# Mutating a nanobody against a Halorussus bifunctional nuclease family protein

The starting design is a 126-residue nanobody modelled on a bifunctional nuclease family protein from Halorussus, or possibly one domain of it. All structures and outcomes here are computed, and none has been checked by experiment.

Target sequence: MDADIDAVRVAMTDDGPVPVIVLAPNDEEGVLPIFIGFEEAVSIARGMEAEDIGRPMTHDLTLDLVEELGGRVTRVVVSALEDNTYIADLHVDTPRGEAVVDARPSDSLALAARTNAPVEVEDDVFESGRRDRDEFDQLQDIKEVVDLEP

Starting design: QVQLVESGGGLVQAGGSLRLSCAASGRISSIYAMGWFRQAQGKEREFVATIIWKGSGTYYTNSVKGRFTISRDDATNTVYLQMNSLKPEDTAIYYCAAILKFREDAPVPKVTYDYWGQGTQVTVSS

Numbering is sequential along each chain and follows no antibody scheme. The binder's CDR3 hydrogen-bonds to the strand backbone at target F35 and Y86. CDR2 lies against target F38 and V145 to D147, while CDR1 touches F38 and E39. Framework and CDR residues together cover the target's M12 to V18 segment.

Each design mutates the parent sequence, the best binder predicted so far.

## 1. Positions 32 and 106

The first design changes Y to Q at position 32, which rests on target F38 and E39, and A to R at position 106, whose backbone bonds to target F35. The pair is predicted to improve binding and becomes the parent sequence. Q32 hydrogen-bonds to the target's F38 backbone, and R106 keeps the backbone pairing. The new bond may help, though neither mutation is tested alone.

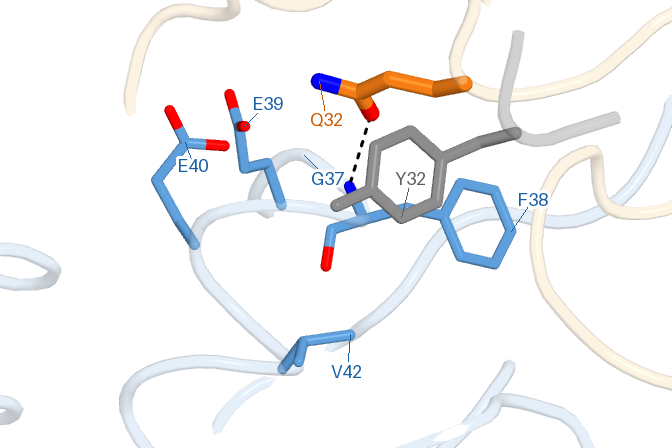
Y to Q at position 32 near target F38 and E39, with the old side chain gray, the new one orange and target residues blue. Dashes in these pictures mark polar contacts in a single prediction; only those that persist from model to model count as bonds in the text.

## 2. Positions 52 and 113

I to V at position 52 shortens a side chain touching target F38, and Y to E at position 113 replaces a residue bonded to the target's D15 backbone. This is a much poorer predicted binder. V52 still reaches F38, but E113 makes no lasting contact, perhaps because the acidic D15 repels it.

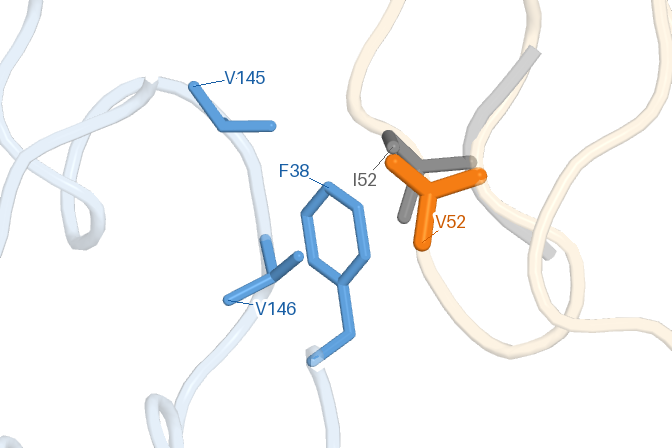
I to V at position 52, with target F38, V145 and V146.

## 3. Positions 107 and 109

The mutations are P to W at position 107, against target L81, N84 and Y86, and P to I at position 109, against target T13, V18 and F35. They are predicted to impair binding severely. Both new residues keep those partners, so contacts offer little explanation. Losing both prolines may leave CDR3 less able to hold its bound shape.

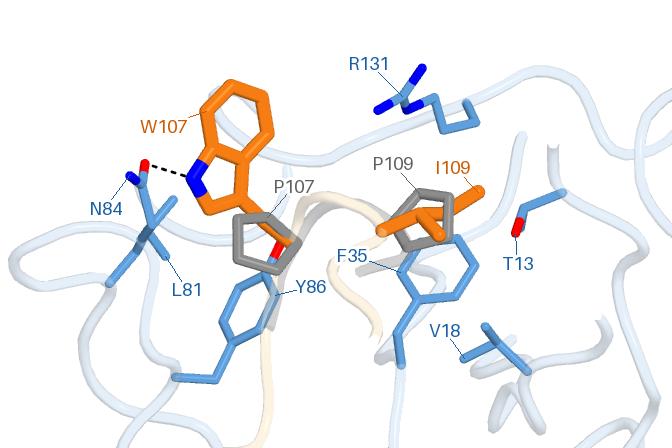
P to W at position 107 and P to I at position 109, with target V18, F35, L81 and Y86.

## 4. Positions 54 and 56

K to R at position 54 and S to V at position 56 alter residues whose backbones bond to target D147 and V145, respectively. Predicted binding is essentially unchanged, and the parent sequence stays. R54 forms a salt bridge with target E39 and touches V42 and P150, possibly offsetting the loss of both backbone bonds.

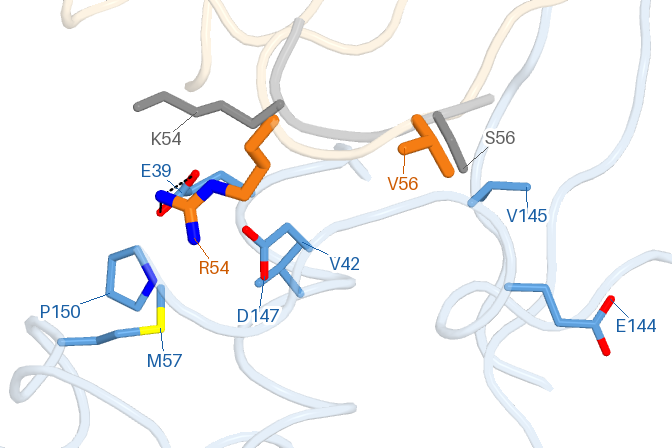
K to R at position 54 and S to V at position 56, with target E39, V42, V145 and D147.

## 5. Positions 101, 103 and 107

This design combines K to I at position 101, K's partner being target E39; R to K at position 103, which contacts target G37 and R104; and P to G at position 107, beside target L81, N84 and Y86. A far poorer predicted binder results. All three positions largely disengage, and binder D105 loses its bond to target Y86. A lost salt bridge and a looser loop could both contribute.

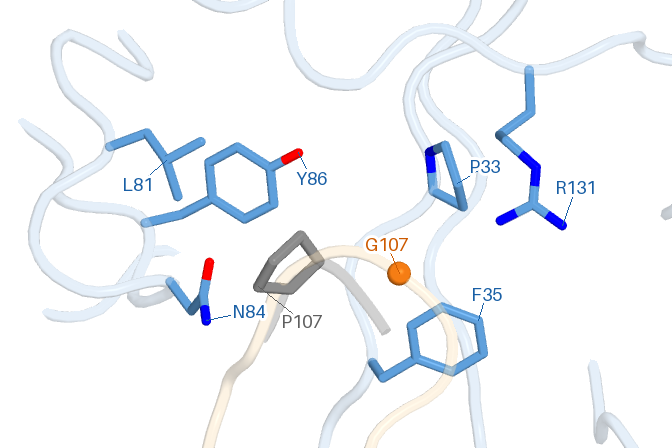
P to G at position 107, with target L81, N84 and Y86.

## 6. Positions 55 and 100

G to Y at position 55 enlarges a residue that grazes target V145 to D147, while L to V at position 100 changes one with no stable contact. The design is a better predicted binder, and both mutations carry forward. Y55 lies against target F38, V42, V146 and P150 and hydrogen-bonds to E39 and the D147 backbone. Binder K54 gains a salt bridge to E39, although Q32 leaves F38. V100 stays off the interface, so the ring filling a largely nonpolar space is the likelier cause.

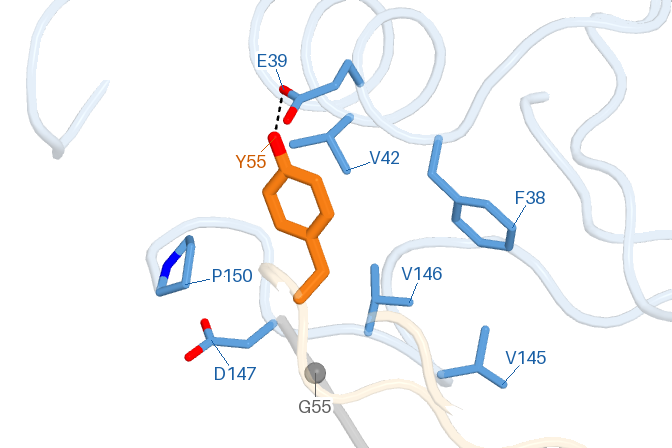
G to Y at position 55, with target F38, E39, V42, V146 and P150.

## 7. Positions 104, 108 and 109

E to N at position 104 removes a charge that pairs with target R104 but sits near the like-charged E40. It comes with V to I at position 108, grazing target F35, and P to L at position 109, on target T13, V18 and F35. The combination is predicted to impair binding. N104 hydrogen-bonds to target G37 and E40, and L109 keeps its partners. The missing salt bridge or proline may outweigh the new bonds.

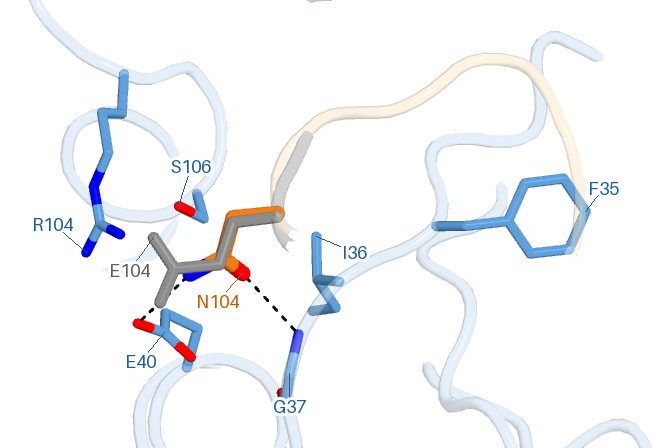
E to N at position 104, with target G37, E40 and R104.

## 8. Positions 32 and 59

Q to Y at position 32 reverts a residue now only brushing target E39. Y to M at position 59 replaces a ring spanning target V10, M12, P17, F38 and V145. Together they give a poorer predicted binder. Y32 engages F38 and E39, but M59 and binder Y55 both lose F38, suggesting that CDR2 fits less snugly.

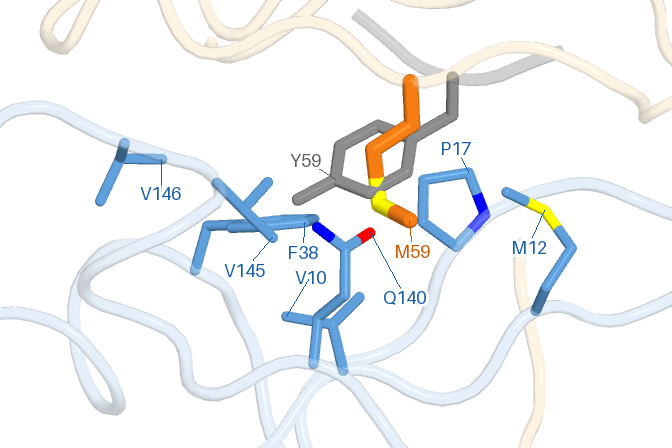
Y to M at position 59, with target V10, M12, P17, F38 and V145.

## 9. Positions 105 and 109

D to N at position 105 alters a residue bonded to target F35, Y86 and S106, and P to F at position 109 alters the contact with target T13, V18 and F35. The pair is predicted to impair binding greatly. N105 keeps the hydrogen bonds, while F109 loses V18. A neutral amide may accept bonds from S106 more weakly, or the loop may need its proline.

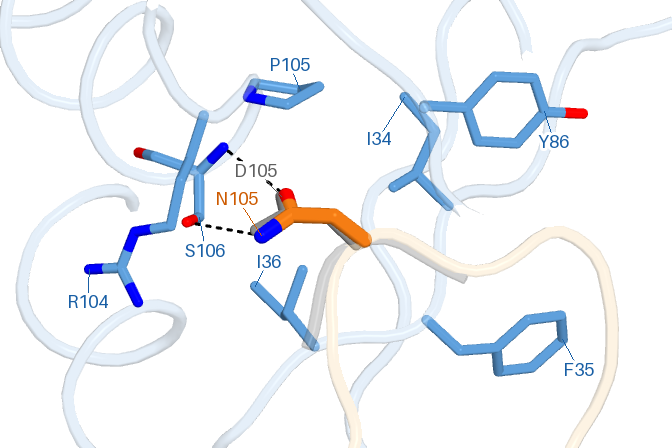
D to N at position 105, with target F35, Y86 and S106.

## 10. Positions 55 and 57

Y to M at position 55 removes the ring lying between target F38 and P150, and G to M at position 57 extends a residue skimming target V145 and V146. Predicted binding holds about level, so neither is kept. M55 retains target F38, E39 and V42, while the binder's M57 covers F38, V145 and V146. The methionines seem to share the tyrosine's job.

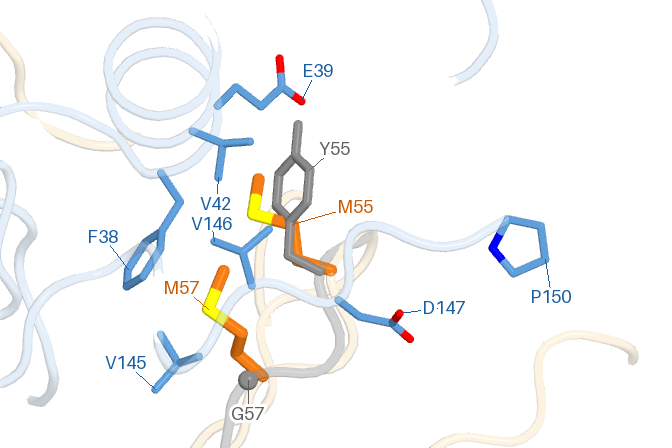
Y to M at position 55 and G to M at position 57, with target F38, V42 and V146.

## 11. Positions 59, 102 and 113

Here the mutations are Y to R at position 59, on the patch around target M12; F to N at position 102, on target G37 and F38; and Y to F at position 113, on target D15. This design is a far poorer predicted binder. R59 bonds to target Q140 but keeps only M12 from its old patch, N102 makes glancing contacts, and F113 lacks the hydrogen bond. Reduced nonpolar burial is a plausible cause.

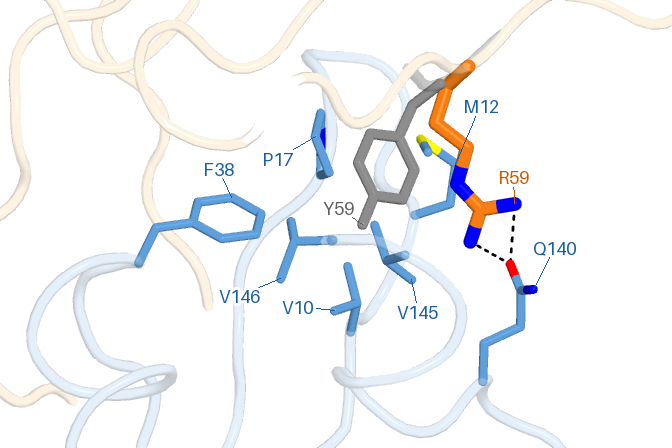
Y to R at position 59, with target V10, M12, P17 and Q140.

## 12. Positions 55, 59 and 102

Y to K at position 55, Y to E at position 59 and F to Y at position 102 change rings that all touch target F38. These mutations are predicted to impair binding sharply. Y102 keeps its contacts, but K55 retains only target V42, and E59 loses V10 and F38. Charged groups probably suit these greasy surfaces poorly.

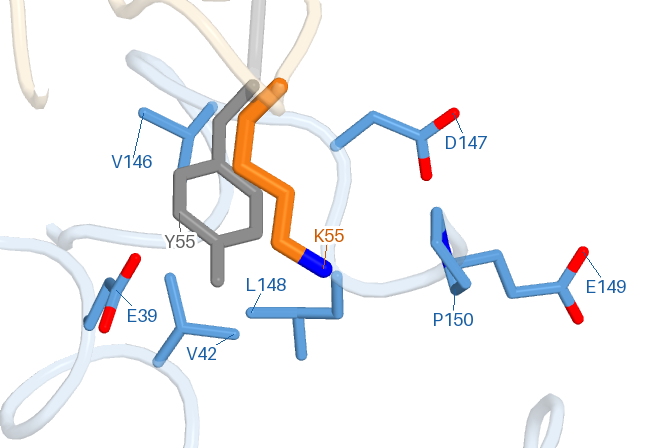
Y to K at position 55, with target E39, V42, V146 and P150.

## 13. Positions 111 and 113

V to A at position 111 and Y to D at position 113 both affect contacts with target D15. The outcome is a much poorer predicted binder. Neither new residue stays against the target. Alanine is probably too short, and aspartate may be repelled by D15.

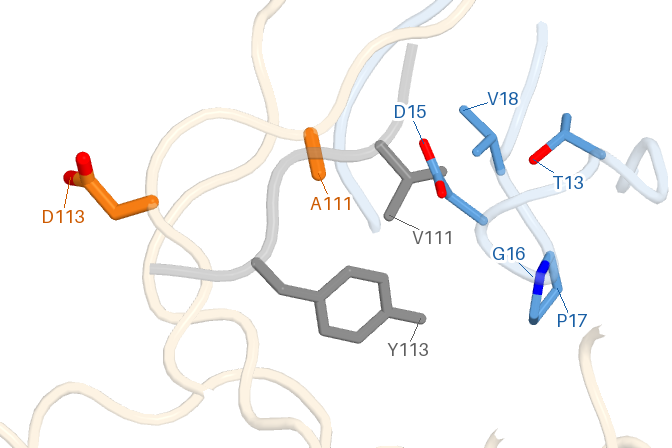
V to A at position 111 and Y to D at position 113, with target D15, G16 and V18.

## 14. Positions 55 and 59

Y to T at position 55 and Y to D at position 59 replace the CDR2 rings flanking target F38. This is predicted to impair binding drastically. No reliable binding arrangement emerges, so the new contacts are unknown. Short polar side chains presumably cannot cover the same nonpolar surface.

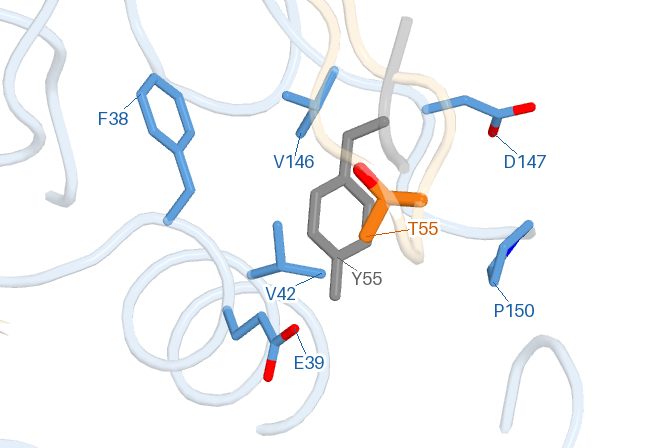
Y to T at position 55, with target F38, E39 and V42.

## 15. Positions 104, 108 and 111

E to V at position 104, between target E40 and R104, is joined by V to E at position 108, grazing target F35, and V to L at position 111, on target D15. The set is predicted to improve binding and becomes the parent sequence. V104 nestles against target I36, E40 and R104, E108 hydrogen-bonds to N84, and L111 extends to G16 and V18. Relief of charge repulsion and fuller packing may both help.

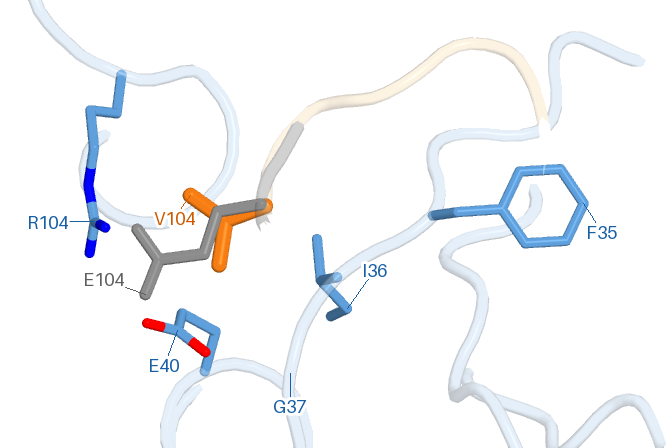
E to V at position 104, with target I36, E40 and R104.

## 16. Positions 107 and 113

P to K at position 107 alters the contact with target L81, N84 and Y86, and Y to V at position 113 alters that with target D15. Predicted binding barely moves, and the parent sequence stands. K107 keeps its partners and bonds to the target's N84 and S128 backbones, perhaps compensating as V113 disengages. Neither original residue appears indispensable.

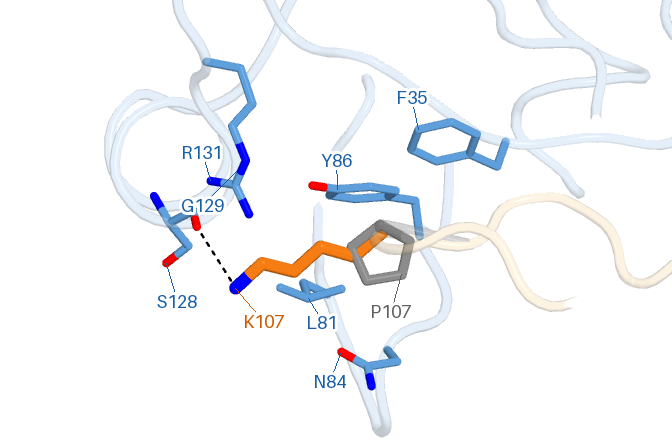
P to K at position 107, with target L81, N84, Y86 and S128.

## 17. Positions 108 and 111

E to I at position 108 replaces the residue bonded to target N84, and L to H at position 111 replaces the one covering target D15, G16 and V18. The design is a far poorer predicted binder. I108 only brushes target F35. H111 bonds to the target's P17 backbone but leaves D15 and G16, suggesting that a polar ring fits less well than leucine.

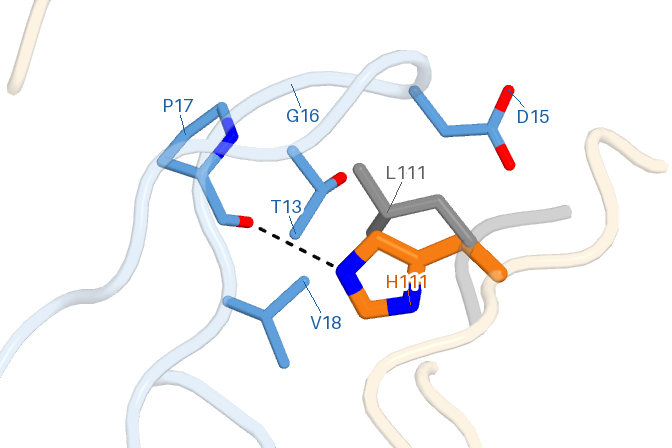
L to H at position 111, with target D15, G16, P17 and V18.

## 18. Positions 104 and 108

V to I at position 104 enlarges the residue against target I36, E40 and R104, while E to L at position 108 changes the partner of target N84. Predicted binding is about the same, and neither mutation is adopted. I104 keeps the same contacts, and L108 loses the hydrogen bond. That bond therefore seems dispensable, which points to H111 as the likelier problem in design 17.

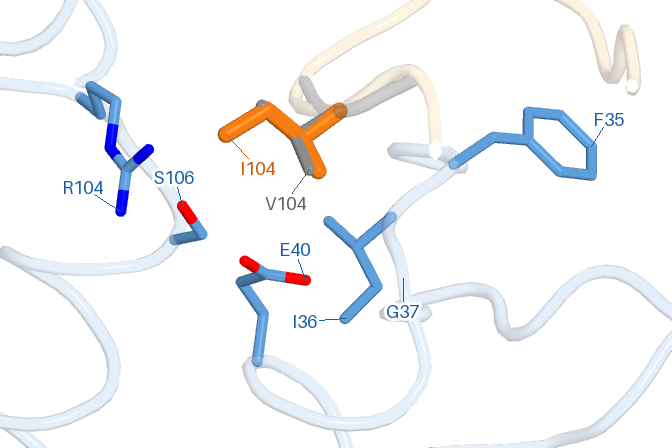
V to I at position 104, with target I36, E40 and R104.

## What the target wants from a binder

Design 15, which includes the mutations of designs 1 and 6, is the best overall. It is a far better predicted binder than the start, with a confidently modelled interface.

Final design: QVQLVESGGGLVQAGGSLRLSCAASGRISSIQAMGWFRQAQGKEREFVATIIWKYSGTYYTNSVKGRFTISRDDATNTVYLQMNSLKPEDTAIYYCAAIVKFRVDRPEPKLTYDYWGQGTQVTVSS

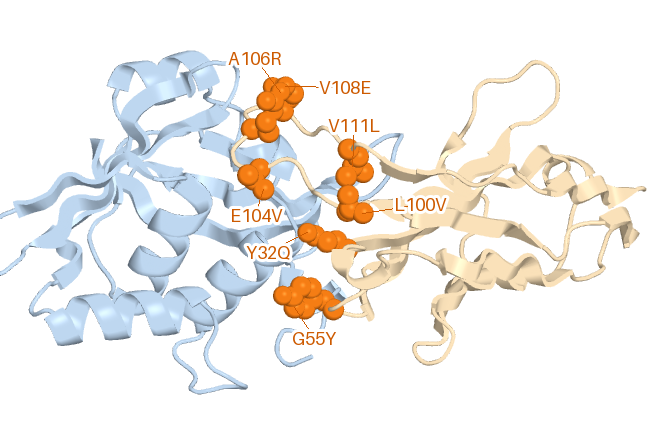
The final complex, with the target pale blue, the binder pale orange and side chains that differ from the start as orange spheres.

Mutations always come in groups, so single-position preferences are inferences. The predictions favor large, uncharged side chains around target F38: tyrosine at binder positions 55 and 59 and phenylalanine at 102, though methionines at 55 and 57 together can substitute for Y55. In CDR3, they favor D105 against target S106, backbone pairing with target F35 and Y86, and proline at 109, since every design replacing it fares worse. Valine or isoleucine suits position 104, leucine suits 111, and proline or lysine suits 107, while 108 accepts glutamate or leucine.

The predictions argue against charged or short polar residues at 55 and 59, acids at 113 near target D15, glycine at 107, and alanine or histidine at 111. Overall, they favor preserving the CDR3 strand pairing and filling the nonpolar surfaces beside it.